Engineer: The target is an Fe-S oxidoreductase: MNNNREIIALLRERIPSFECVPGCHDCCGPVTTSSEEMSRLPVKTDAEHEAALNEFDCVHLGPKGCTVYGERPLICRLFGTTPRMPCPNGCRPEVMIDLKTERQIHHYIRNTRQVLV

The starting binder is a nanobody, numbered sequentially along its chain: EVQLVESGGGLVQPGGSLRLSCAASGFAFHDMQASWVRQAPGKGLEWVATIWPSGLYYYYVDSVKGRFTISRDNAKKSLYLQMNSLRAEDTAVYYCARRHFYIQAHATKHDVNHRGQGTLVTVSS

Backbone model:
């Protein structure tokens, strides 16, 4: 039984898409994710995780930006879609996330076990 | 000049509590996410908690969830960590840190990965 898988899929579909500046990683610092979301990402070693944290970077950050962009955790997908977490480069979707969906995402994150990506 | 100064560490018995403070200056604190990280003796850096600029969104590593509370006071440019039900494994130097949210605007990576000098928390059985 995995209710989290269904909740994540529903919430992801309600987050508007937009295009980042190519190679941008201004928001790619340490973020948390649920165990279910983590399972969608490539496995990294403890040493790789530690090295990234020492630089306050996400472990999946590469020379050209996020290497897992299509599978980003909910918190990363939310970034830029709400005025409360704006893209520093001004990128945004044509229609911003509605407030109810934004609050549901944060409620989910607050009420599930979180691990550092 | 960017400064982060941690305080509030000390020696405490298991089950006890401490409240850490971080005074920030030299940058627009209200615009930045802020974090607590810690380093236990002989170990690498471990992320503890992060709070976003509005203070409405905050997240914790699982090992401290329910015991630690991160908060911020943007008017006082201060970050806090209330630590309850402390355990021996919480022994570490605790640092407040900020993320270079706007690095491409005008700062080097060195300048934006800033953390303070740390405050030692010792939980002794």
């Amino acid at each position: 039984m995995n209710n989290n898988r269904e909740i994540i899929a529903l919430l992801r579909e309600r987050i508007p898409s937009f295009e980042c500046v190519p190679g941008c990683h201004d928001c790619c610092g340490p973020v948390t994710t649920s165990s279910e979301e983590m399972s969608r990402l490539p496995v990294k070693t403890d040493a790789e995780h530690e090295a990234a944290l020492n630089e306050f970077d996400c472990v999946h950050l590469g020379p050209k930006g996020c290497t897992v962009y299509g599978e980003r955790p909910l918190i990363c997908r939310l970034f830029g879609t709400t005025p409360r977490m704006p893209c520093p480069n001004g990128c945004r979707p044509e229609v911003m996330i509605d407030l109810k969906t934004e609050r549901q995402i944060h409620h989910y994150i607050r009420n599930t076990r979180q691990v550092l990506v | 000049e960017v400064q982060l100064v941690e305080s509030g560490g000390g020696l405490v018995q298991p089950g006890g509590s401490l409240r850490l403070s971080c005074a920030a200056s030299g940058f627009a604190f209200h615009d930045m996410q802020a974090s607590w990280v810690r380093q236990a003796p002989g170990k690498g850096l471990e992320w503890v908690a992060t709070i976003w600029p509005s203070g409405l969104y905050y997240y914790y590593v699982d090992s401290v969830k329910g015991r630690f509370t991160i908060s911020r006071d943007n008017a006082k440019k201060s970050l806090y960590l209330q630590m309850n039900s402390l355990r021996a494994e919480d022994t570490a130097v605790y640092y407040c840190a900020r993320r270079h949210f706007y690095i491409q605007a005008h700062a080097t990576k060195h300048d934006v990965n800033h953390r303070g000098q740390g405050t030692l928390v010792t939980v002794s059985s």

Analyst: All structures and effects discussed here are predictions, and none comes from a binding measurement.

Engineer: The first trial is Y102->S in the binder's CDR3, where tyrosine makes no lasting target contact. What happens?

Analyst: It scores above the start and becomes the running best. Serine only grazes target D26, so the contacts leave the gain unexplained.

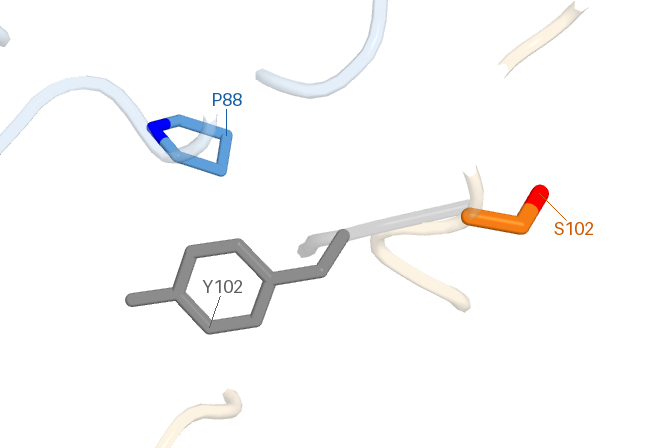
Y102->S near target P88, with the old side chain gray, the new one orange and target residues blue. These views use one predicted model apiece and draw its polar contacts as dashes; the discussion ignores those that don't recur across predictions.

Engineer: What about R98->V with F101->H in CDR3? R98 brushes target F56, while F101 rests against target D26 and P88.

Analyst: The pair scores level with the running best and is dropped. V98 still brushes F56, while H101 meets target F79. Contacts also form elsewhere, perhaps offsetting those lost.

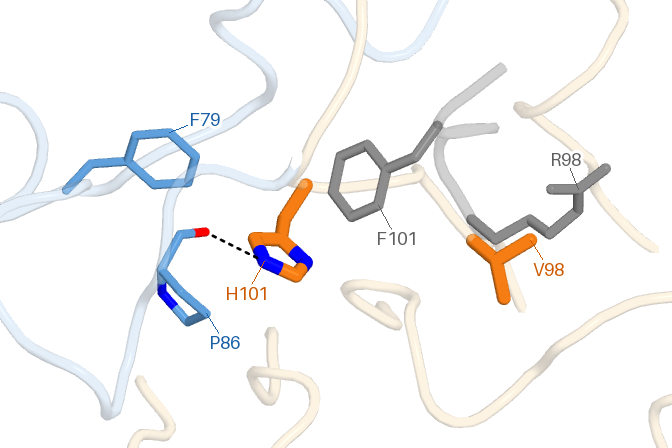
R98->V and F101->H near target F79 and P86, with the old binder overlaid on the new pose.

Engineer: And R99->K? This CDR3 arginine hydrogen-bonds to target H25, D26 and F56, lies against C28 and G29, and forms a salt bridge with D57.

Analyst: Predicted affinity is about unchanged, so R99 stays. Lysine lies along target D26 through G29 and F56 without those polar bonds, suggesting that a slender, positive side chain suffices.

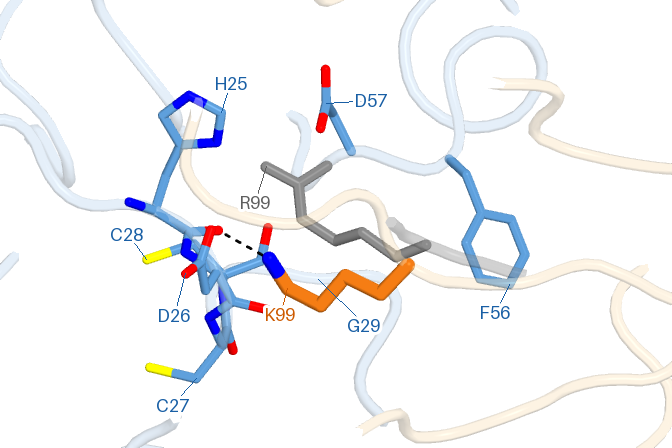
R99->K beside target H25 through G29, F56 and D57.

Engineer: Next come A97->W and Q104->R in CDR3. A97 touches target F56, and Q104 has no regular partner.

Analyst: They tie with the running best, and neither is kept. Tryptophan adds target L53, while R104 stays unengaged. Binder R99 and F101 lose packing against target C28 and D26, respectively, which may cancel any benefit.

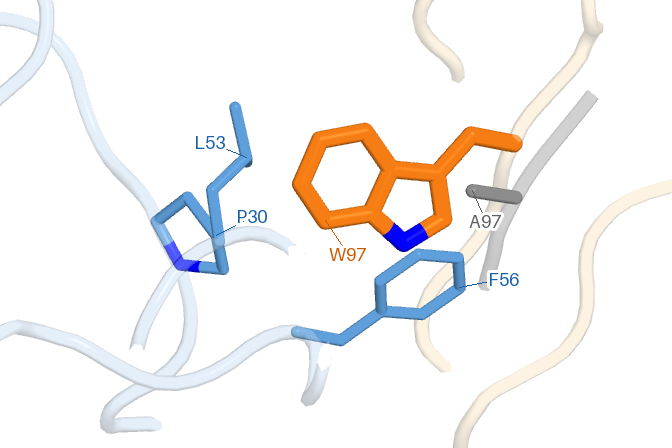
A97->W among target P30, L53 and F56.

Engineer: How do P53->Q in CDR2 and A105->R in CDR3 fare? Neither original residue consistently reaches the target.

Analyst: Together they are expected to enhance affinity greatly, and both carry forward. Q53 rests on target M85 and hydrogen-bonds to the P86 backbone, while R105 forms a salt bridge with target D57. Either new attachment could be responsible, or both.

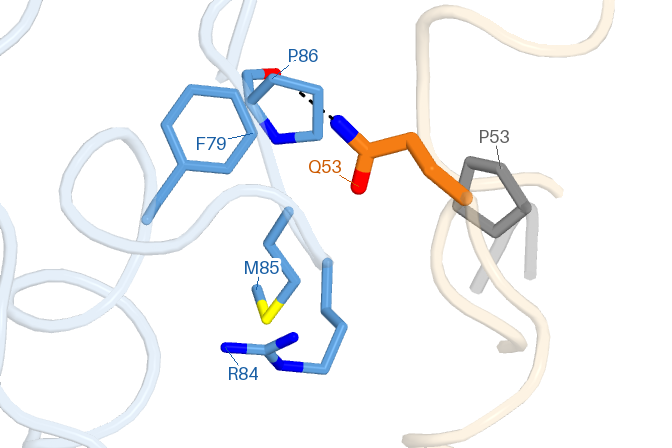
P53->Q near target F79, R84, M85 and P86.

Engineer: Binder S102 now hydrogen-bonds through its backbone to target D26. What does S102->R do?

Analyst: It scores about the same, so serine remains. Arginine merely skims D26, apparently gaining little from the nearby negative charge.

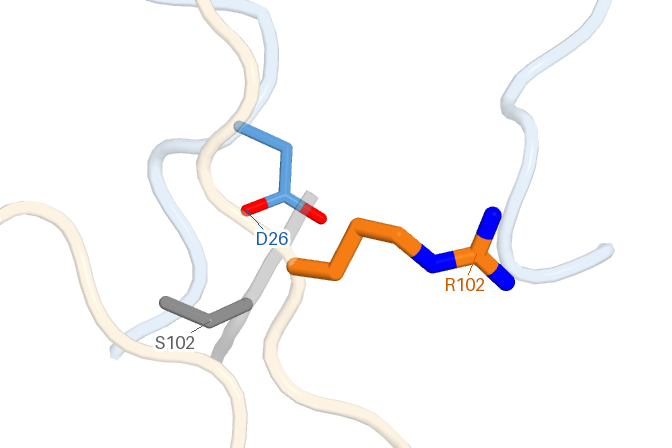
S102->R beside target D26.

Engineer: Then Y57->W in CDR2 with H100->T in CDR3? Y57 touches target I75, L78, M85 and H106 and hydrogen-bonds to E102. H100 grazes target D26.

Analyst: No real change in affinity is expected, and both are set aside. Tryptophan keeps those partners and adds target I105, while threonine still grazes D26. The larger ring seems to do much the same job.

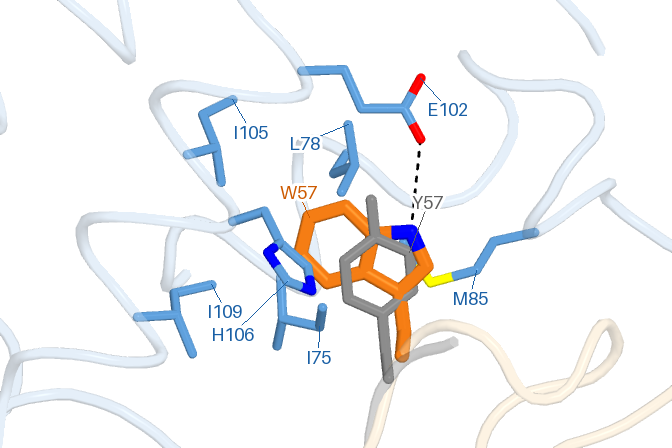
Y57->W among target I75, M85, E102, I105 and H106.

Engineer: In CDR1, Q33 lightly touches target C27, G29 and P30. What comes of Q33->Y?

Analyst: This mutation scores above the running best and is adopted. Tyrosine hydrogen-bonds to the backbone of target C27 and G29 and sits against V31 and F56. Its ring probably fills space while placing the hydroxyl within reach of the loop.

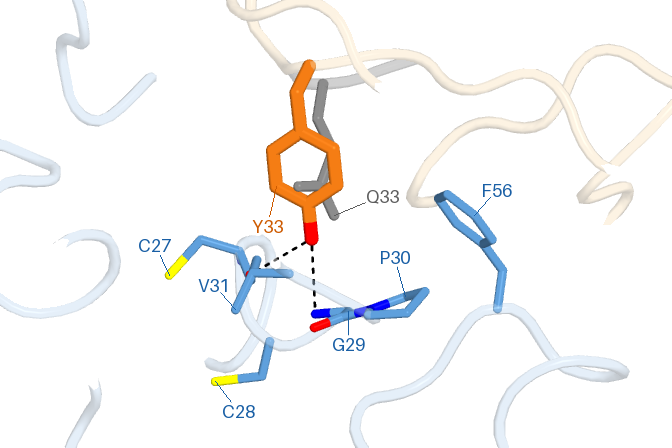
Q33->Y beside target C27 through V31 and F56.

Engineer: Binder Y57 now contacts target R84, M85 and H106, still bonding to E102. What about Y57->G?

Analyst: That is expected to reduce affinity, so tyrosine stays. Glycine scarcely reaches target H106 and R110. Losing the ring's packing and hydrogen bond likely outweighs new contacts between binder S54 and target R84.

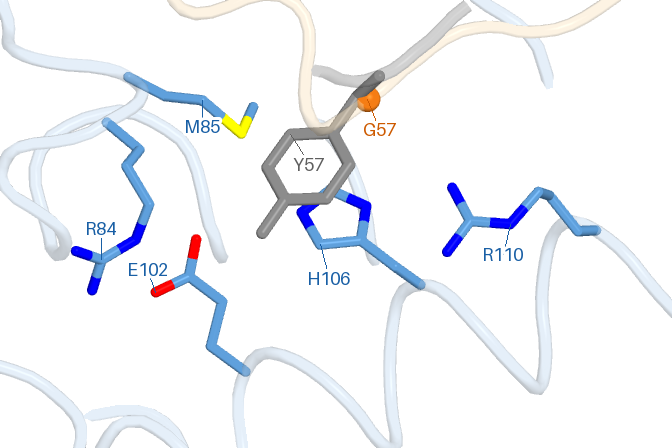
Y57->G among target R84, M85, E102, H106 and R110.

Engineer: Its CDR2 neighbor L56 leans on target R84. How does L56->E compare?

Analyst: It comes out even, and leucine is retained. Glutamate also leans on R84 but forms no salt bridge, which may be why the charge adds nothing.

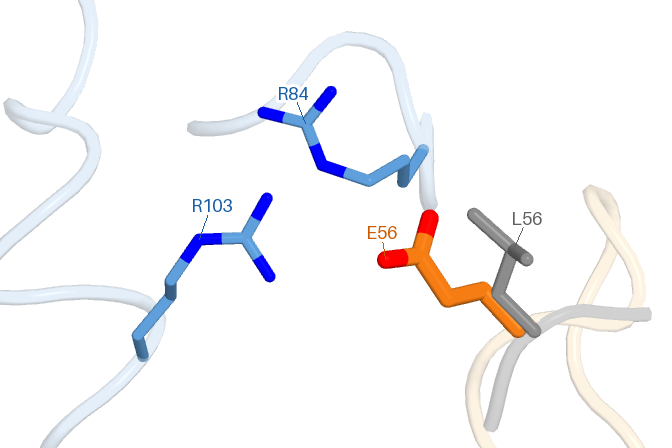
L56->E near target R84 and R103.

Engineer: And R99->W? The binder's arginine bonds to the backbone of target H25, D26 and F56, touches C28 and G29, and pairs with D57.

Analyst: It scores far below the running best and is discarded. Tryptophan covers target C27 through P30 and F56 without polar bonds, and binder D31 and M32 lose contacts. Since lysine shed those bonds harmlessly, bulk or loss of charge is the likelier cause.

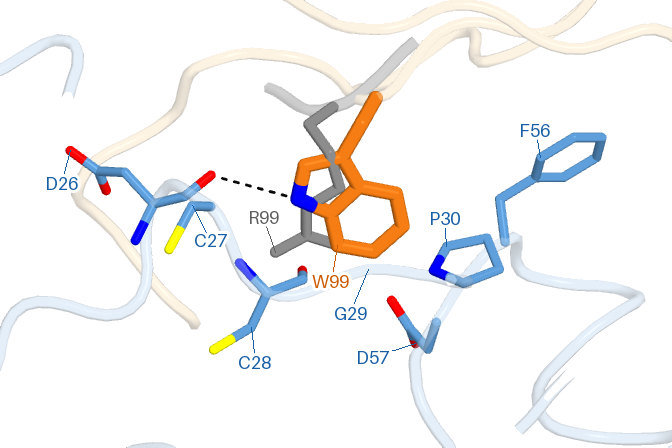
R99->W beside target D26 through P30, F56 and D57.

Engineer: What of Y57->E, replacing the binder ring that meets target R84, M85, E102 and H106?

Analyst: Expected affinity holds steady, and the running best stands. Glutamate hydrogen-bonds to target H106 and forms a salt bridge with R110, plausibly compensating for the ring and for contacts lost elsewhere.

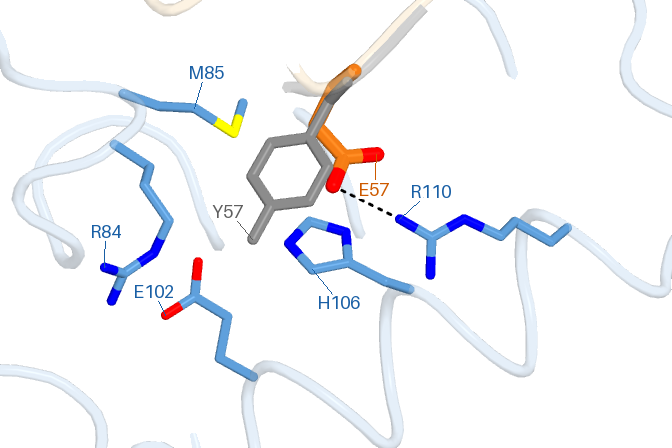
Y57->E among target R84, M85, E102, H106 and R110.

Engineer: In CDR3, I103 touches target V21, C24 and N89, and its backbone bonds to D26. Does I103->L matter?

Analyst: The two score alike, so isoleucine stays. Leucine retains only V21 and N89, suggesting that the exact fit here is not critical.

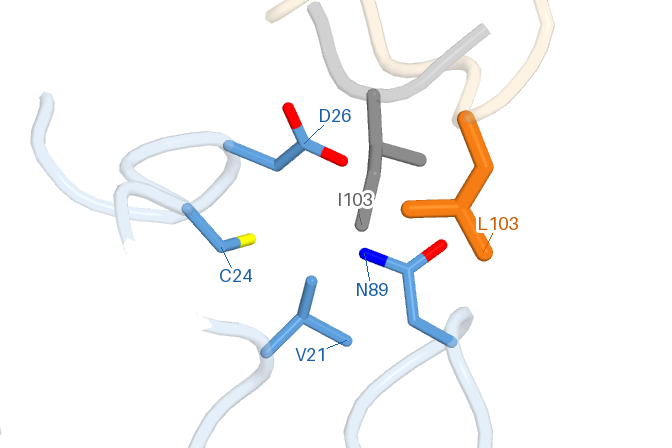
I103->L near target V21, C24, D26 and N89.

Engineer: How about Y57->R? The binder's tyrosine still lies against target R84, M85 and H106 and bonds to E102.

Analyst: It is expected to reduce affinity sharply and is rejected. The binder cannot be placed reliably, so its contacts are unknown. Repulsion from target R84 and R110 is a possibility, consistent with glutamate being tolerated.

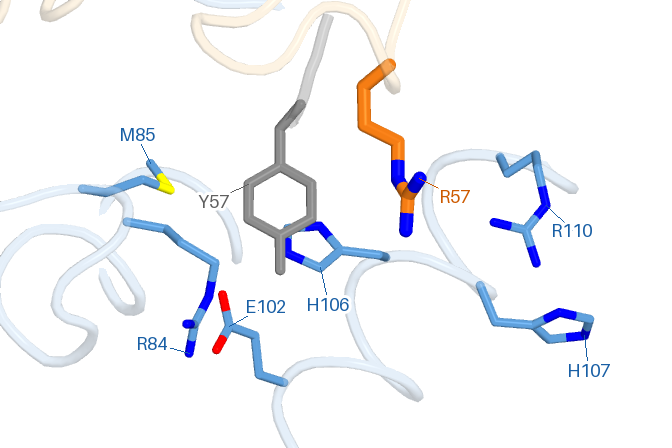
Y57->R with target R84, E102, H106 and R110.

Engineer: What does H100->R do in CDR3, where histidine only brushes target D26?

Analyst: It scores above the running best and is kept. Arginine forms salt bridges with target E55 and D57 and hydrogen-bonds to the E55 backbone. Its length and charge probably suit this acidic patch, which threonine did not reach.

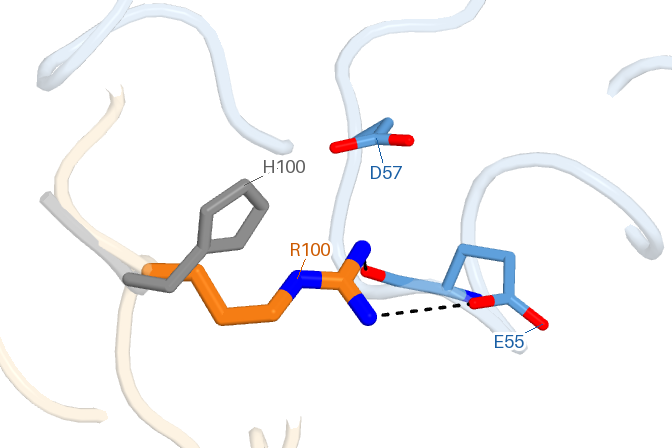
H100->R beside target E55 and D57.

Engineer: And S35->I in CDR1, where serine sits against target F56?

Analyst: The mutation is expected to reduce affinity, so serine remains. Isoleucine still touches F56, but binder Y33 and R99 lose their packing there. Despite new framework contacts, the branched side chain may crowd its neighbors.

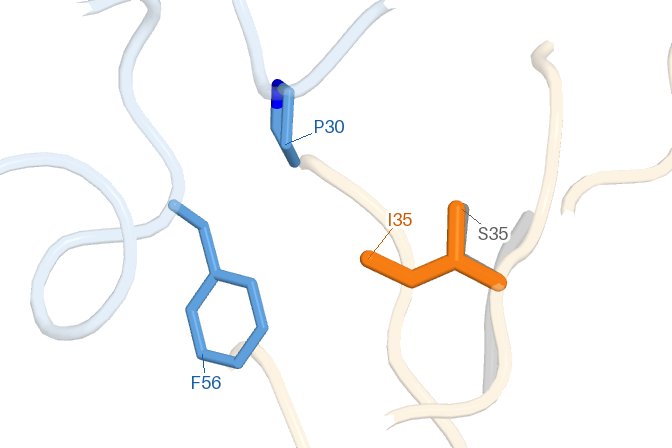
S35->I near target P30 and F56.

Engineer: Which design is best overall?

Analyst: The one carrying Q33->Y, P53->Q, H100->R, Y102->S and A105->R. It scores far above the start, with a confidently predicted interface.

Its sequence is: EVQLVESGGGLVQPGGSLRLSCAASGFAFHDMYASWVRQAPGKGLEWVATIWQSGLYYYYVDSVKGRFTISRDNAKKSLYLQMNSLRAEDTAVYYCARRRFSIQRHATKHDVNHRGQGTLVTVSS

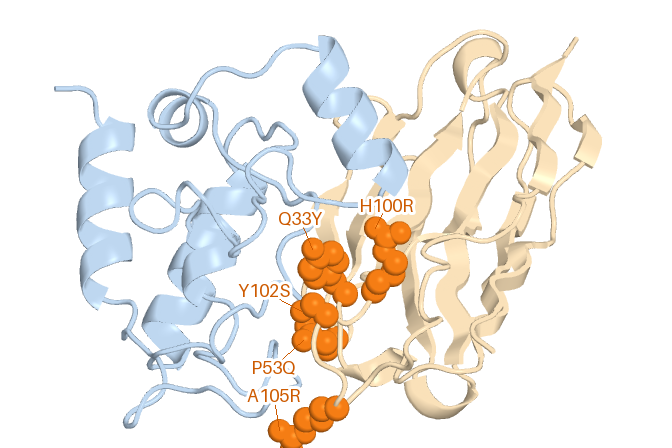
The final complex, with the target pale blue, the binder pale orange and the mutated side chains as orange spheres.

Engineer: What does this target want from a binder?

Analyst: The predictions favor long, positive side chains at binder positions 99 and 100, facing target D26, E55 and D57. They also favor tyrosine at 33, bonding to the target's cysteine-rich loop, and a small residue at 35 beside target F56.

In CDR2, W52 and Y59 supply aromatic packing around target I75, while position 57 accepts tyrosine, tryptophan or glutamate near target H106. Binder Q53 and R105 are favored as a pair, though only Q53 keeps its contacts in the final model. Framework L45, W47 and D62 extend the interface but go untested.

The predictions argue against glycine or arginine at 57, tryptophan at 99 and isoleucine at 35. Extra contacts alone are a poor guide, especially when a larger side chain costs its neighbors theirs.